The target is a Vibrio peptidase S24/S26A/S26B/S26C domain-containing protein.

Target sequence: MNDLEAFAKITNTDLLWIITGQNYTQANWLTPNQSIEICRDNSMTPTFTELTPVIIETIKTEQPIHNGVYCIGVTQGIAFRRLQWDEERQGFWLRCDNLHFEPQFSQAPNVIGKVVGAVMPVL

Starting nanobody, numbered sequentially along the chain: QVQLVESGGGSVQAGGSLRLSCAASGNTSSIKEYGWFRQAPGKEREGVAALNRGGRPFYYADSVKGRFTVSLDNAKNTVYLQMNSLKPEDTALYYCAALDRYGLLDSISVEEFAYWGQGTQVTVSA

Co-folded model of the target and the binder:
Amino acid sequence: MNDLEAFAKITNTDLLWIITGQNYTQANWLTPNQSIEICRDNSMTPTFTELTPVIIETIKTEQPIHNGVYCIGVTQGIAFRRLQWDEERQGFWLRCDNLHFEPQFSQAPNVIGKVVGAVMPVL
Amino acid sequence: QVQLVESGGGSVQAGGSLRLSCAASGNTSSIKEYGWFRQAPGKEREGVAALNRGGRPFYYADSVKGRFTVSLDNAKNTVYLQMNSLKPEDTALYYCAALDRYGLLDSISVEEFAYWGQGTQVTVSA
Repeated sequence: MNDLEAFAKITNTDLLWIITGQNYTQANWLTPNQSIEICRDNSMTPTFTELTPVIIETIKTEQPIHNGVYCIGVTQGIAFRRLQWDEERQGFWLRCDNLHFEPQFSQAPNVIGKVVGAVMPVL
Repeated sequence: QVQLVESGGGSVQAGGSLRLSCAASGNTSSIKEYGWFRQAPGKEREGVAALNRGGRPFYYADSVKGRFTVSLDNAKNTVYLQMNSLKPEDTALYYCAALDRYGLLDSISVEEFAYWGQGTQVTVSA
């Protein structure tokens, strides 16, 4: 098993402890519809850096998707993207804040939750 | 290991409604997506509807849009398919499926799903 495969098996709880020195599974400050996902690449720099814990809030079926930053399902995992509605094409541009990444287009992105915050250690 | 058990199938006249249920058990915390598929006699299994772990639908087949609704009860680990305005062409064996990772954007396919139920028969008479 190479280092990338071993890293991929590390749970979000393990990473949160390693990054922050705190056990967020015992924290009561998240609402029931909120969870933490780890940003595992640099696609959203400078908004999030790699390994930033990101707080997401689930979106109910009836709620519209407004422009904003979202956690979406992609092949083999999750990604964070800035969604921008395109009226002409009737769908969303999925943009990375890191401009070295190319945007994608989707009429029906698999939205897992809206980004409502991030957890950054301050030293 | 995840087990899926469908229920709620049966016979109904055209224009009627049925609600399918899919109870998940085992390592359900690993599940990221649920899907409903169907297979009519002589046809390939096709995707019907799907939603993610948050309960938000992300796929409906064109043939069922506006008539079928997929939903999730996280407390019961149960996925539902509400089928309204049923047509004879909806007759099929309906399967619940689950995936422990997120799939492709804008689509679902049989090859992507890891866990399957045994299916429940839906028959719609003219």

All structures and outcomes here are computed predictions, untested by experiment.

## Variant 1

Q: What do Y102V and L104R do to the affinity of the starting design, the first template?

A: They lower predicted affinity. In the template's CDR3, Tyr102 rests against target Ile78 and Ile112, and Leu104 against target Thr75. The variant has no reliable pose. Valine may be too short to reach the isoleucines, but the arginine could also be responsible.

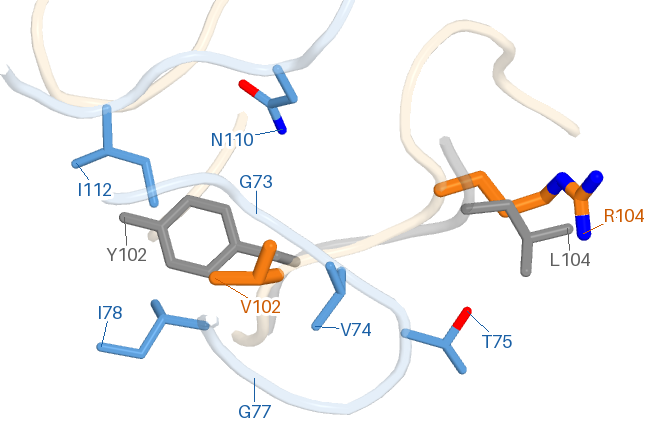
Y102V and L104R overlaid on the template's pose near target Thr75, Ile78 and Ile112, with old side chains gray, new ones orange and target residues blue. Dashes in these pictures mark polar contacts in a single prediction; the description keeps to bonds found in a majority of the models.

## Variant 2

Q: Is G55P with L105R an upgrade over the template?

A: No, it is a predicted downgrade. Binder Gly55 in CDR2 hydrogen-bonds through its backbone to target Thr61, while binder Leu105 grazes target Val74 and Leu94. The new contacts are uncertain. Proline may distort the loop, and arginine may suit those nonpolar neighbours poorly.

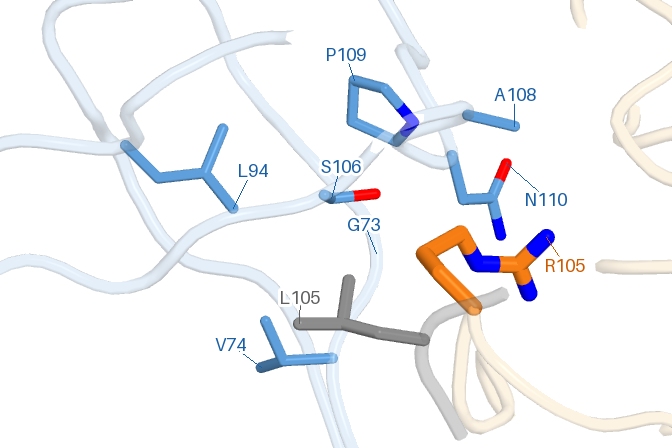
L105R overlaid on the template's pose near target Val74, Leu94 and Pro109.

## Variant 3

Q: How do E33P and L105F change affinity?

A: They probably lower it, according to the prediction. Proline cannot reproduce the side-chain hydrogen bond from binder Glu33 to target Asn110, and phenylalanine may crowd the space beside target Leu94. Without a dependable pose, either explanation remains open.

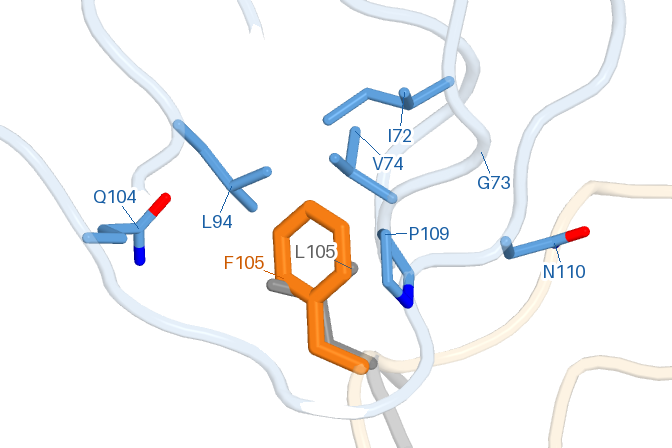
L105F near target Val74, Leu94 and Pro109.

## Variant 4

Q: What do F58Y, L104Y and D106E do to affinity?

A: Nothing meaningful; predicted affinity holds steady and the template stays. Binder Tyr58 and Tyr104 preserve the packing against target Asn110 and Thr75, respectively. Binder Glu106 loses aspartate's hydrogen bond and packing with target Ser106 and only brushes target Phe105. Elsewhere, binder Leu105 gains target Pro109 while binder Pro57 loses target Thr61, so gains and losses may cancel.

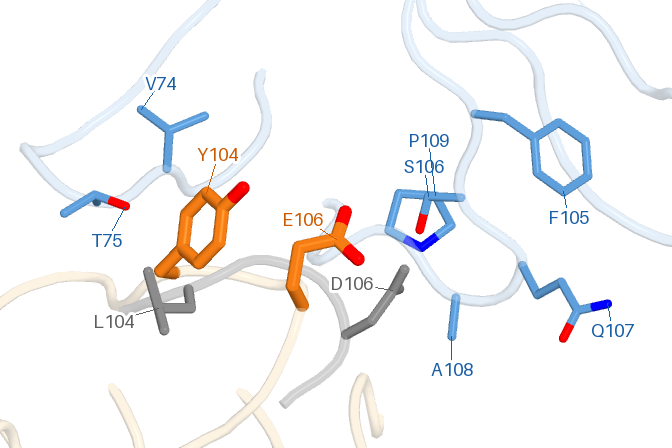
D106E and L104Y near target Thr75, Phe105 and Ser106.

## Variant 5

Q: Are R101H and Y102L an upgrade for binding?

A: No, they are modelled as a downgrade, with no trustworthy placement. Binder Arg101 has no lasting target contact in the template, so the likelier cost is removing the Tyr102 ring from target Ile78 and Ile112. Leucine is hydrophobic but lacks that broad, flat surface.

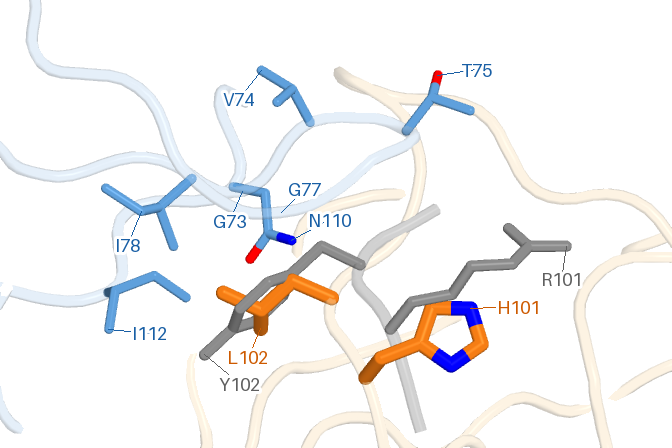
Y102L and R101H near target Val74, Ile78 and Ile112.

## Variant 6

Q: How do Y102M and L104N change affinity?

A: They are expected to lower it. Flexible methionine replaces the ring lying on target Ile78 and Ile112, and polar asparagine replaces the leucine on target Thr75. The new arrangement is unresolved, but the result fits a preference for tyrosine at binder position 102.

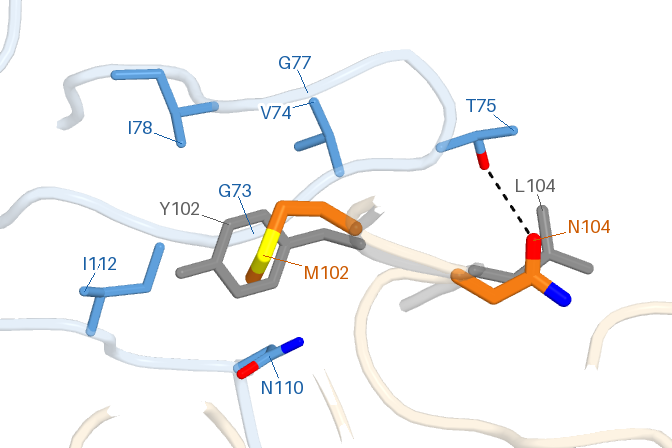
Y102M and L104N near target Thr75, Ile78 and Ile112.

## Variant 7

Q: What do G55L and D106E do to affinity?

A: They lower it in the prediction, leaving the pose unclear. The template's hydrogen bonds to target Thr61 and Ser106 are both at stake. Because variant 4 tolerates D106E, suspicion leans toward G55L: leucine may resist a backbone shape that glycine adopts easily.

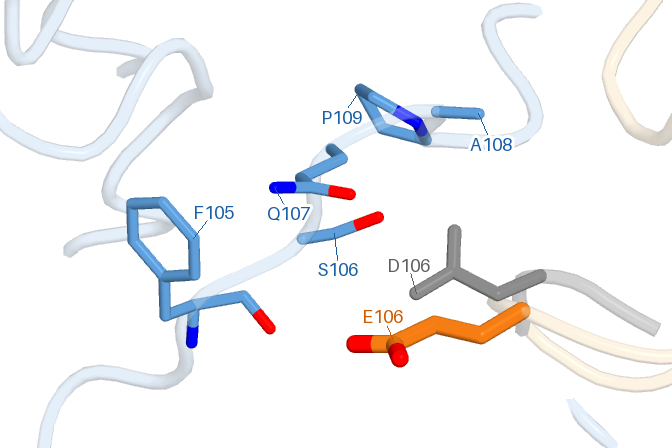
D106E near target Phe105, Ser106 and Gln107.

## Variant 8

Q: Do N52H, R56K and G103A upgrade the template?

A: No, computed binding is worse. Binder Asn52 hydrogen-bonds to target Asn110 and the Val111 backbone. Binder Arg56 bonds to the backbone of target Lys60 and Gln63 and leans on Ile65, while binder Gly103 pairs backbones with target Thr75. Even modest changes could upset these directional bonds, but no reliable pose shows which suffers.

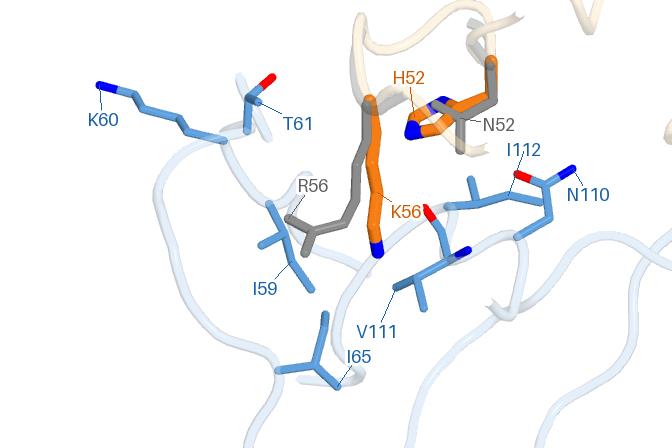
R56K and N52H overlaid on the template's pose near target Lys60, Ile65, Asn110 and Val111.

## Variant 9

Q: How do R56G, P57V and Y102R change affinity?

A: They probably lower it, the prediction suggests, and the binder cannot be placed with confidence. Glycine removes the side chain that bonds to target Lys60 and Gln63, valine replaces the proline against target Thr61, and arginine brings charge where tyrosine meets two target isoleucines. Any of these could hurt.

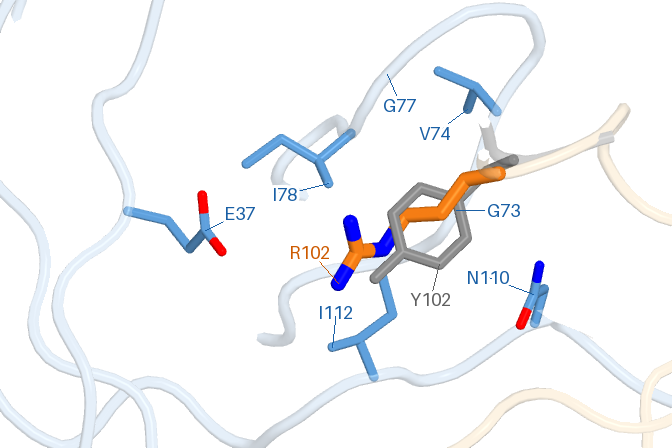
Y102R near target Glu37, Ile78 and Ile112.

## Variant 10

Q: What do G54L and R56N do to affinity?

A: They reduce modelled affinity, and no clear pose emerges. Binder Gly54 only skims target Thr58, though leucine could strain the loop. Asparagine is probably too short to repeat the bonds from binder Arg56 to the backbone of target Lys60 and Gln63.

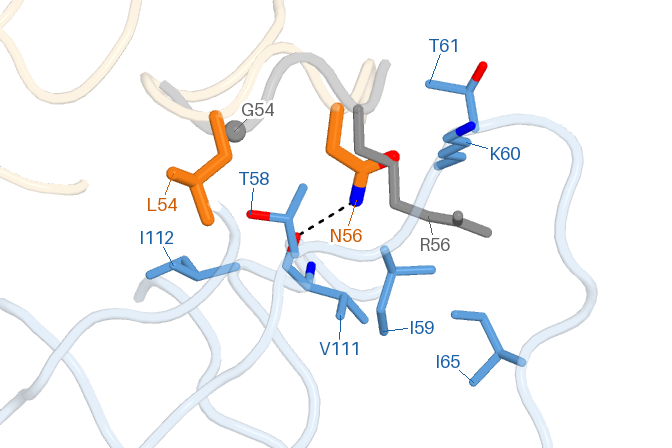
R56N and G54L near target Thr58, Lys60 and Ile65.

## Variant 11

Q: Is F58Y with G103Q an upgrade over the template?

A: No, the prediction is a downgrade, with uncertain contacts. F58Y keeps its packing against target Asn110 in variant 4, making G103Q the likelier cause. A side chain here may disturb the binder's backbone hydrogen bond with target Thr75.

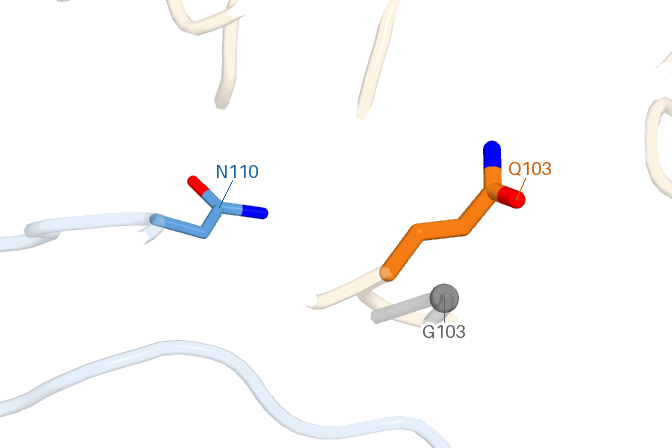
G103Q with target Asn110.

## Variant 12

Q: How do E33D and S107T change affinity?

A: They are predicted to raise it, and this variant becomes the template. Binder Asp33 keeps the hydrogen bond to target Asn110 with a shorter, less flexible side chain. Binder Thr107, like the serine before it, makes no persistent contact, but binder Leu105 now settles against target Leu94 and Pro109. Either substitution might help seat CDR3.

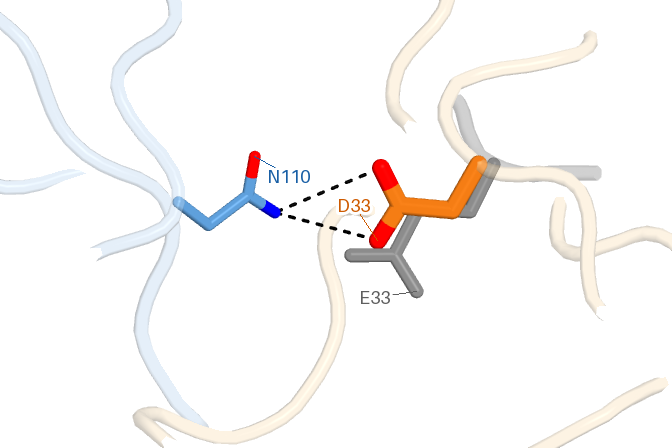
E33D with target Asn110.

## Variant 13

Q: What do I31V, R53E and L104E do to affinity?

A: They raise predicted affinity greatly, and all three join the template. Binder position 31 has no steady contact before or after, Glu53 gives up arginine's salt bridge with target Glu37, and binder Glu104 lies against target Thr75 as leucine does.

Binder Asp106 adds hydrogen bonds to the backbone of target Gln107 and Ala108. Binder Tyr102 trades target Ile78 for Val74, and binder Leu105 loses its packing with target Leu94 and Pro109. The new bonds may outweigh the losses, but the contacts do not fully explain so large a gain or single out a substitution.

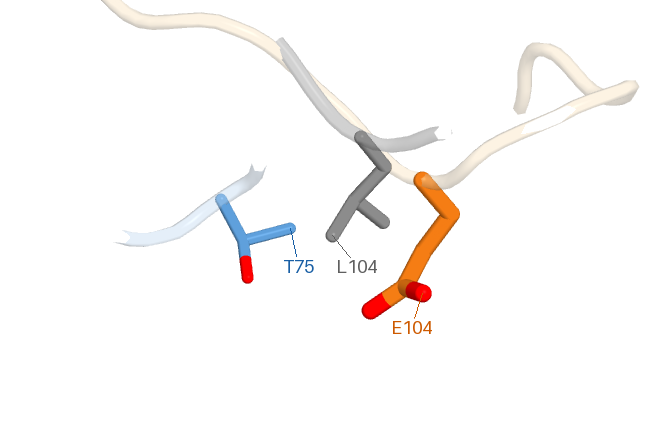
L104E with target Thr75.

## Variant 14

Q: Are E112Q and F113Y an upgrade for binding?

A: No, they are a large predicted downgrade, without a dependable pose. Neither Glu112 nor Phe113 of the binder steadily touches the target in the template, so contacts offer no explanation. An indirect effect on the shape of CDR3 is possible.

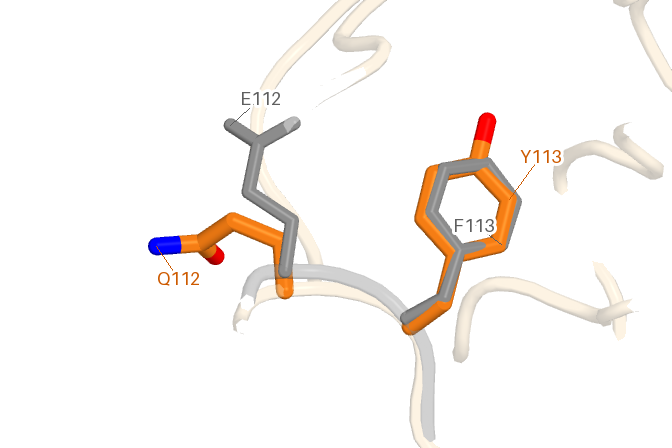
E112Q and F113Y overlaid on the template's pose, with no target residue close enough to draw.

## Variant 15

Q: How do G103P and D106N change affinity?

A: They are expected to lower it sharply, and the new contacts are unresolved. Binder Gly103 only brushes target Val74 and Thr75 in this template, but proline could bend the loop. Binder Asp106 bonds to target Ser106 and the backbone of Gln107 and Ala108, a site that may prefer a carboxylate to a neutral amide.

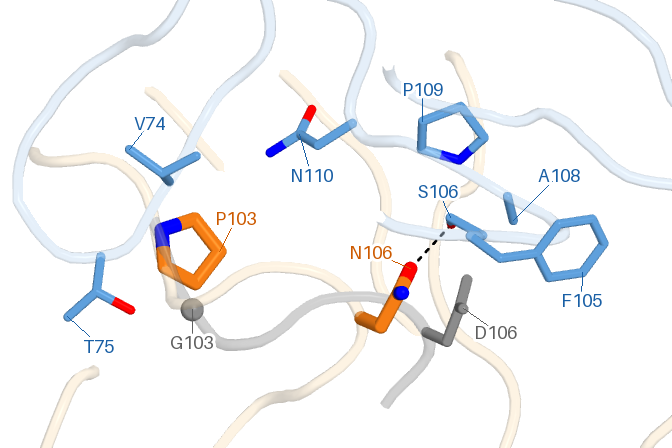
D106N and G103P near target Thr75, Ser106 and Ala108.

## Variant 16

Q: What do L99A and E112Q do to affinity?

A: They raise computed affinity, and both are kept. Neither binder position has a steady target contact before or after, but binder Leu105 regains its packing against target Leu94, perhaps through a shift in CDR3. The presence of E112Q here points to F113Y as the likelier problem in variant 14, although neither is tested alone.

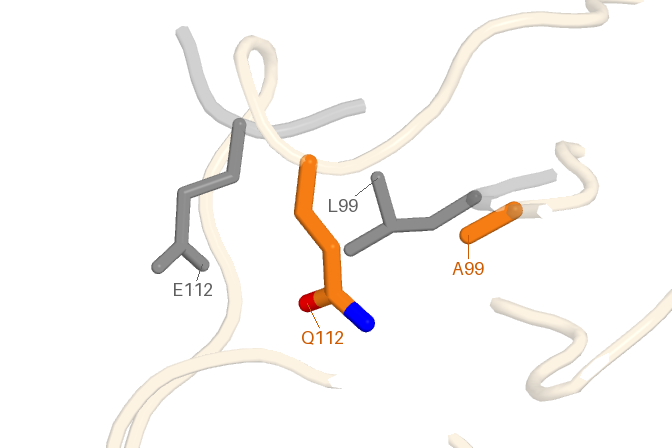
E112Q and L99A, with no target residue close enough to draw.

## What the target wants

The best design is variant 16, which carries I31V, E33D, R53E, L99A, L104E, S107T and E112Q and is predicted to bind far better than the start.

Final sequence: QVQLVESGGGSVQAGGSLRLSCAASGNTSSVKDYGWFRQAPGKEREGVAALNEGGRPFYYADSVKGRFTVSLDNAKNTVYLQMNSLKPEDTALYYCAAADRYGELDTISVEQFAYWGQGTQVTVSA

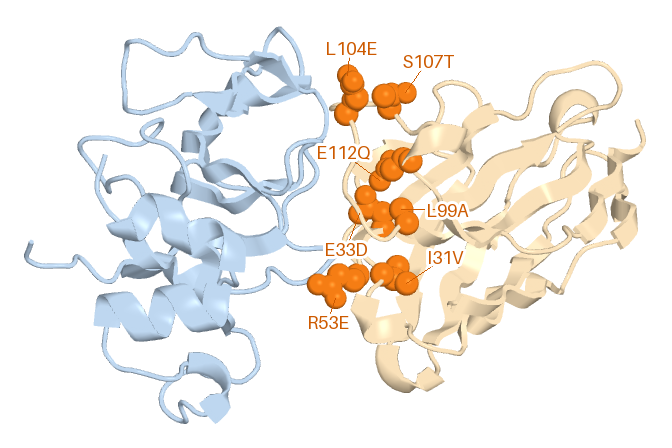
The final complex, with the target pale blue, the binder pale orange and side chains that differ from the start as orange spheres.

The predictions favor a binder that hydrogen-bonds to the target's loops. Binder Asp33 and Asn52 offer short polar groups to target Asn110, against which an aromatic ring at binder position 58 packs. Binder Arg56 supplies the reach for the backbone of target Lys60, Thr61 and Gln63, with binder Pro57 resting on Thr61. Binder Asp106 presents a compact carboxylate to target Ser106, Gln107 and Ala108.

For packing, they favor binder Tyr102 against target Gly73, Val74, Gly77 and Ile112, and binder Leu105 against target Leu94. Binder position 104 is more permissive, since leucine, tyrosine and glutamate all contact target Thr75.

They disfavor variants that replace binder Gly55, Gly103, Arg56 or Tyr102, enlarge Leu105, or carry Pro33, Asn106 or Tyr113. Because every variant combines substitutions, these preferences are inferences, and the gains are best carried forward as sets, including the residues that make no steady target contact.